# Side-chain substitutions in a minibinder against Methyltransferase type 11 domain-containing protein

The target was Methyltransferase type 11 domain-containing protein: MTRGSLQRRPRGSGDSMRRDVLDLRAFYASPLGRVARTMLTRKVEEAWGDTRDLDVLGVGYATPFLDAARAKARRVVAAMPAQQGVEVWPQGGRNQACLVEDAALPLPNALFDRVLAVHALEEADDPAALLAEIGRVMAPTGRLIVAVSSRDGVWAGAERTPFGHGRPYSRSQLESLIREAELEPAGWTRALYVPPLAAMSSWAEGFEQVGATLWPRFAGVILMEAIKQTFAVKPRGHRARARVFAPGVLLPSPAGPTPARQTGERPVPVNTAPVHKAPSGLDR

The starting minibinder was: MTIIETPNWEIYSIKEGDNLFTFAFYKKSKEFLAYRIKMNGNDIDIIDDEEEEFLRILKEKEKR

All structures and binding effects described here were computed, not measured.

## The middle strands and the first strand

The first mutant changed binder Tyr26 to Leu and Met39 to Ile. Tyr26, on strand 3, had only grazed target Asp20, while Met39, on strand 4, lay against target Pro108. Predicted affinity was essentially unchanged, and the starting design remained the reference, the best design so far. Leu26 met target Leu22 and Ile39 kept the Pro108 contact, but the binder shifted, making and losing other contacts that may have offset one another.

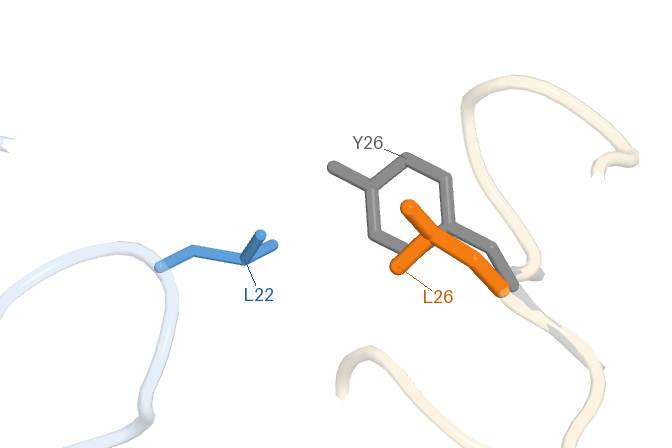
Tyr26 to Leu beside target Leu22, with the old side chain in gray, the new one in orange and the target in blue. Only one of the repeated predictions is pictured each time, with dashes for its possible hydrogen bonds; the text goes by what most predictions agree on, which may be fewer bonds.

The next mutant combined Tyr26 to Phe, Leu33 to Ala and Ile37 to Leu. On strand 4, Leu33 had covered target Val86 and Val88, and Ile37 target Cys98 and Pro106. This mutant ranked worse. Phe26 reached target Leu22 and Leu37 retained both partners, whereas Ala33 scarcely reached Val88. Lost hydrophobic packing at position 33 was a plausible cause, though not one tested alone.

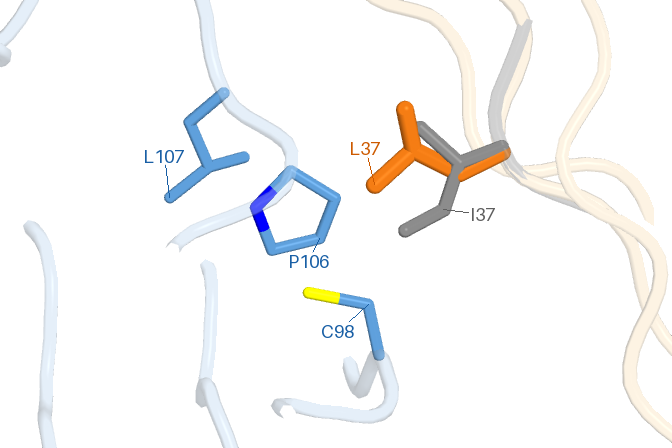
Ile37 to Leu with target Cys98, Pro106 and Leu107, the old binder overlaid on the new pose.

On strand 1, Thr2 and Thr6 were both changed to Asn. Thr2 had brushed target Glu101, and Thr6 target Ala82 and Gln83. The ranking hardly moved. Asn2 had no stable partner, and Asn6 hydrogen-bonded to the Ala82 backbone, perhaps compensating for a lost bond between binder Trp9 and target Asp20.

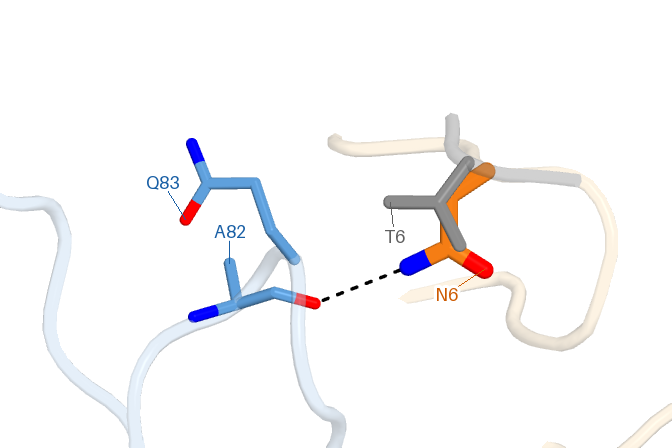
Thr6 to Asn beside target Ala82 and Gln83.

Ile11 to Tyr, Leu33 to Arg and Phe54 to Leu were tried together. Ile11, on strand 2, had rested on target Leu99 and Leu33 on the two target valines; Phe54, in the helix, had no lasting target contact. The modelled interaction weakened. Tyr11 kept Leu99 and added target Gly85 and a hydrogen bond to the Val86 backbone, but Arg33 only skimmed Val88. A charged side chain probably suited that nonpolar patch poorly.

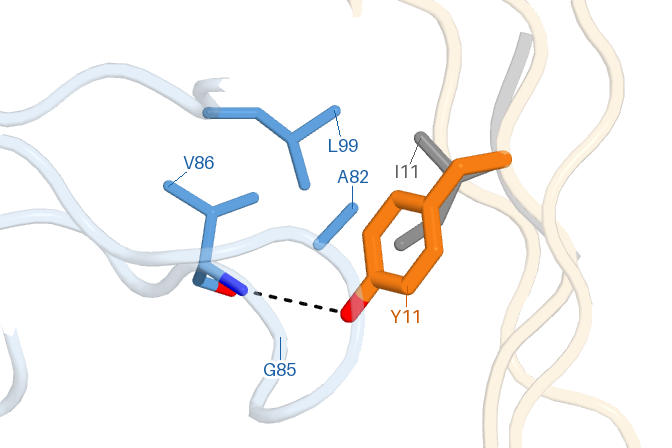
Ile11 to Tyr with target Ala82, Gly85, Val86 and Leu99.

## Strand 5 and the neighbouring sheet

Another mutant changed Glu31 to Asp and Ile44 to Phe. Glu31 had no steady partner on the target, whereas Ile44, on strand 5, touched target Pro108 and hydrogen-bonded through its backbone to target Arg75. Predicted affinity rose, and this mutant became the reference. Asp31 stayed out of contact, while Phe44 kept the hydrogen bond and nestled among target Arg75, Val77, Leu107, Pro108, Leu111 and Phe112. The ring seemed to fill a largely hydrophobic pocket better than isoleucine, although the two substitutions were never separated.

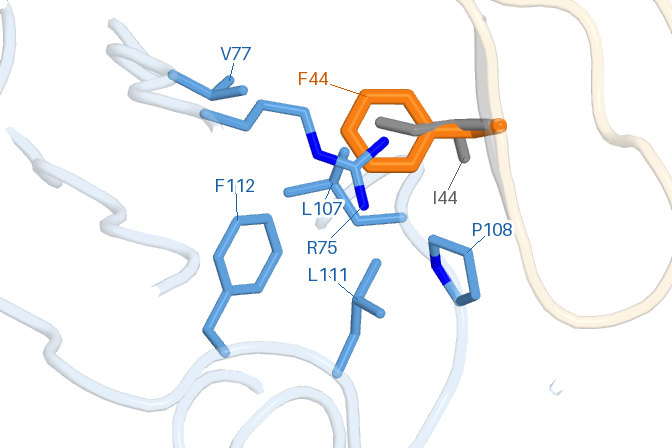
Ile44 to Phe among target Arg75, Val77, Leu107, Pro108, Leu111 and Phe112.

On this background, Met1 was changed to Gln, Ala24 to Val and Leu33 to Ala. Met1 had grazed target Leu6, Ala24 had touched target Val86, and Leu33 both Val86 and Val88. The result ranked far worse. None of the new residues held a target contact, and binder Trp9 and Tyr26 lost their packing against target Val86 and Leu22, respectively. Uncovering the valine patch was again a likely contributor.

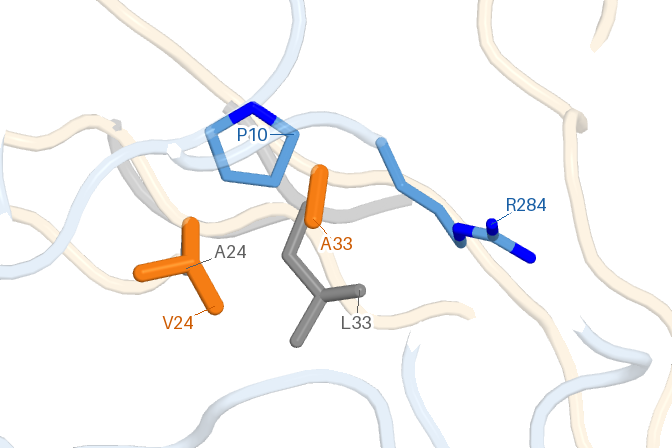
Leu33 to Ala and Ala24 to Val, with target Pro10 and Arg284.

Ile3 to Lys was paired with Ile37 to Tyr. Ile3 had no stable target contact, while Ile37 sat against target Cys98 and Pro106. Predicted affinity fell sharply. The binder could not be placed reliably, so no contacts were available to explain the fall. Tyrosine may have been too bulky, but an effect of the lysine could not be excluded.

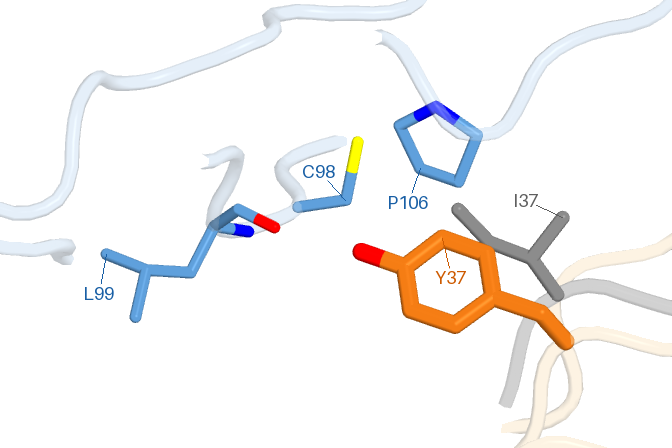
Ile37 to Tyr with target Cys98, Leu99 and Pro106.

## Around target Cys98, Leu99 and Glu101

Thr2 to Leu and Glu5 to Tyr both altered strand 1. In the reference, Thr2 leaned on target Glu101 and Glu5 had no regular partner. The modelled interaction was about as strong as before. Leu2 still touched Glu101 and Tyr5 found no steady contact, consistent with neither adding much.

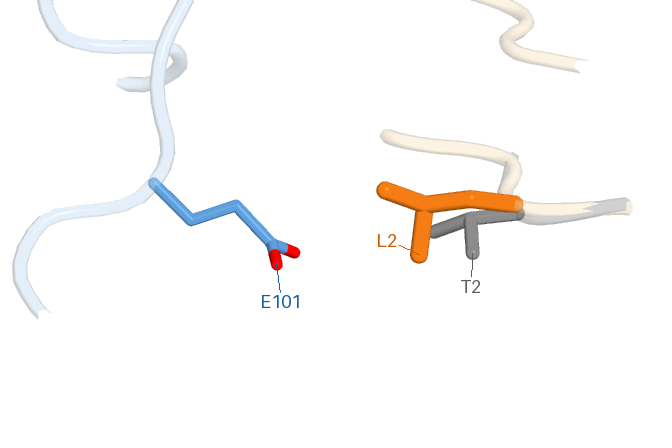
Thr2 to Leu beside target Glu101.

The following mutant carried Ile11 to Leu, Tyr35 to Gly and Ile37 to Leu. Ile11 had contacted target Leu99, and Ile37 target Cys98 and Pro106; Tyr35, on strand 4, had lain against Cys98 and hydrogen-bonded to the Leu99 backbone. It ranked worse than the reference. Leu11 added target Ala82, but Gly35 lost both interactions and Leu37 lost Pro106. Glycine probably left a gap, and it is also generally unfavourable in a strand.

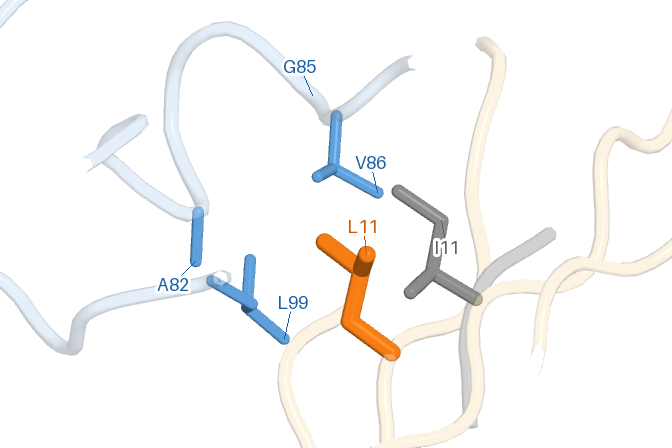
Ile11 to Leu with target Ala82, Gly85, Val86 and Leu99.

Glu5 to Tyr was then combined with Ser13 to Met and Tyr35 to His. Glu5 had lacked a partner, Ser13 on strand 2 had hydrogen-bonded to target Glu101, and Tyr35 had engaged target Cys98 and Leu99. The modelled interaction grew stronger, and all three substitutions entered the reference. Met13 lay against Leu99 and Glu101, and His35 preserved the tyrosine's interactions while also packing against Leu99. Tyr5 only brushed target Gly14 and had brought no gain alongside Leu2, so fuller burial of Leu99 was the likelier explanation.

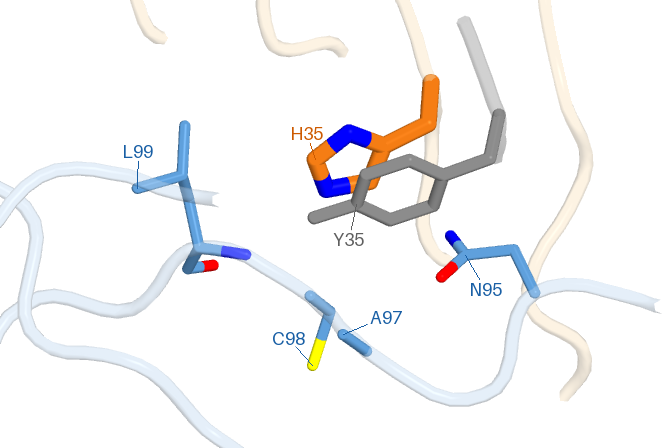
Tyr35 to His with target Asn95, Ala97, Cys98 and Leu99.

## Along strand 4

Leu33 to Ala was next paired with Met39 to Ile. Leu33 had spanned target Val86, Glu87 and Val88, and Met39 target Leu107 and Pro108. A large fall in predicted affinity followed. Ile39 kept both partners, but Ala33 retained only Val86. Since Ile39 had been tolerated in an earlier mutant, the shortened side chain at position 33 was the more probable cause.

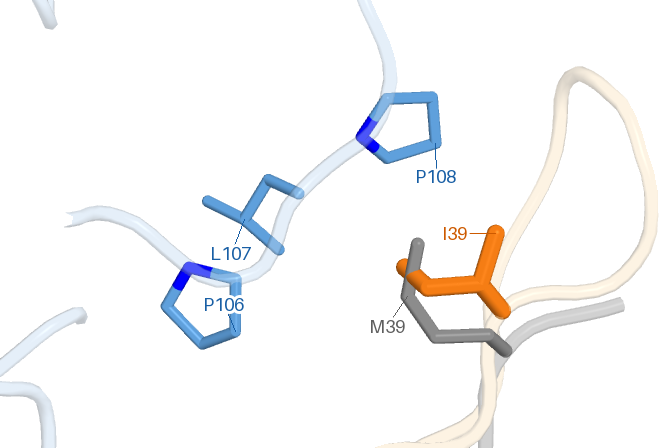
Met39 to Ile beside target Pro106, Leu107 and Pro108.

Thr2 to Lys and Ile37 to Val replaced one residue touching target Glu101 and another touching target Cys98 and Pro106. The mutant ranked about level with the reference and was not retained. All these contacts persisted, suggesting that a smaller β-branched side chain sufficed at position 37.

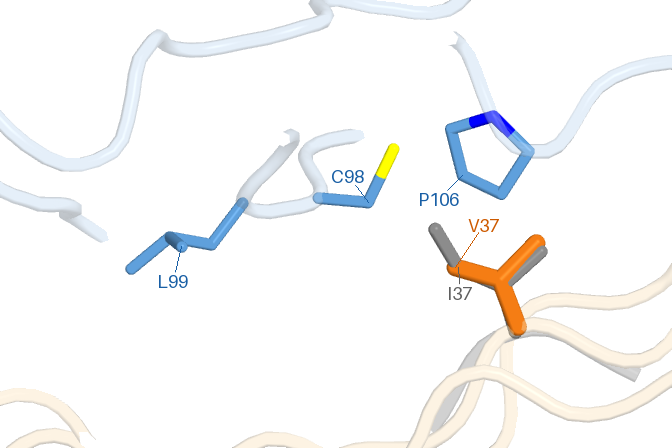
Ile37 to Val with target Cys98, Leu99 and Pro106.

## The target loops around the sheet

Trp9 to Gln, on strand 2, was accompanied by Thr22 to Ser, on strand 3. Trp9 had hydrogen-bonded to target Asp20 and covered target Gly85 and Val86, while Thr22 touched target Leu99. This mutant ranked better and became the reference. Ser22 kept its contact, and Gln9 lay against Gly85 and hydrogen-bonded to the Val86 backbone. In the shifted pose, binder Thr6 and the backbone of binder Asn8 gained hydrogen bonds to Asp20, and Asn8 met target Leu22. Removing the bulky indole may have allowed this rearrangement, though Ser22 could also have contributed.

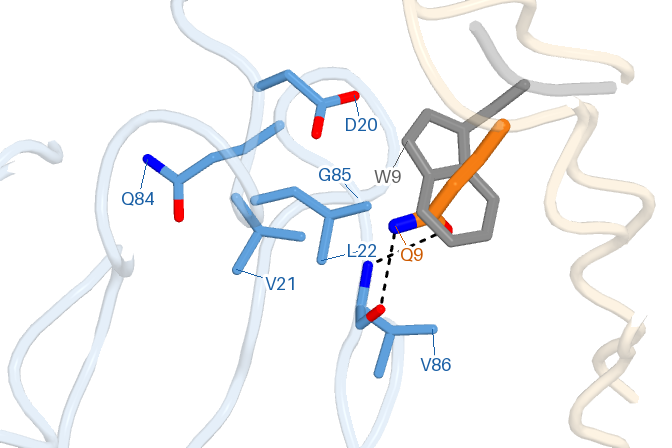
Trp9 to Gln with target Asp20, Val21, Leu22, Gln84, Gly85 and Val86.

Thr2 to Lys was also tested with Asn42 to Asp. Thr2 now hydrogen-bonded to target Glu101, and Asn42, in a loop, lightly touched target Pro108 and Leu111. Predicted affinity stayed much the same, leaving the reference in place. Lys2 formed a salt bridge with Glu101, Asp42 remained peripheral, and binder Tyr5 lost a backbone hydrogen bond to target Ser16. Exchanging one polar interaction for another apparently offered little.

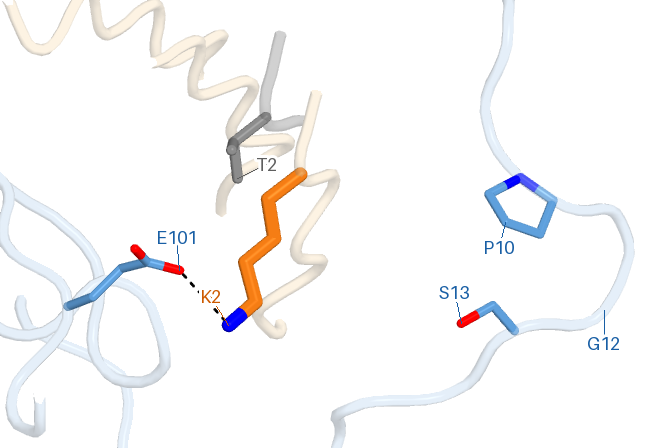
Thr2 to Lys with target Pro10, Gly12, Ser13 and Glu101.

## The interface as a whole

The best design carried Glu5 to Tyr, Trp9 to Gln, Ser13 to Met, Thr22 to Ser, Glu31 to Asp, Tyr35 to His and Ile44 to Phe. It ranked far better than the start, and its interface was predicted with confidence.

Its sequence was: MTIIYTPNQEIYMIKEGDNLFSFAFYKKSKDFLAHRIKMNGNDFDIIDDEEEEFLRILKEKEKR

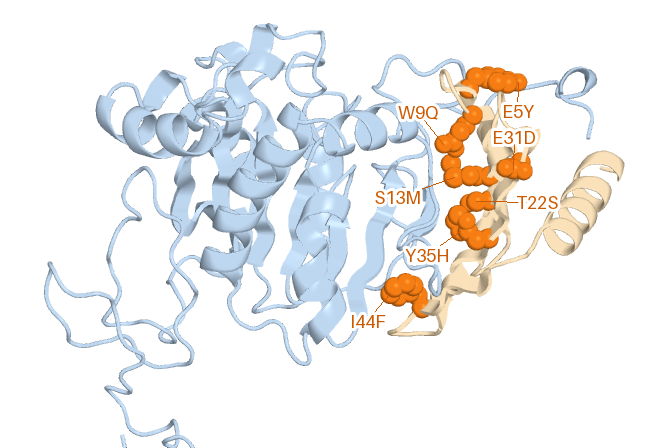
The final complex, with the target in pale blue, the binder in pale orange and side chains differing from the start as orange spheres.

The predictions favoured a binder whose strands 4 and 5 covered the target's nonpolar patches: a large aromatic at position 44 near target Leu107, Leu111 and Phe112, leucine at 33 over target Val86 and Val88, Ile or Val at 37 against target Cys98 and Pro106, and Met or Ile at 39 on target Pro108. They also favoured combinations in which His35 and Gln9 hydrogen-bonded to the target backbone at Leu99 and Val86, with binder Ile11 and Met13 packing nearby and binder Thr6 and Asn8 engaging target Asp20. Binder position 2 accepted varied side chains without clear benefit. The substitutions to avoid, each seen only in combination, were Tyr at 37, Gly at 35 and, most consistently, replacement of Leu33 by a small or charged residue.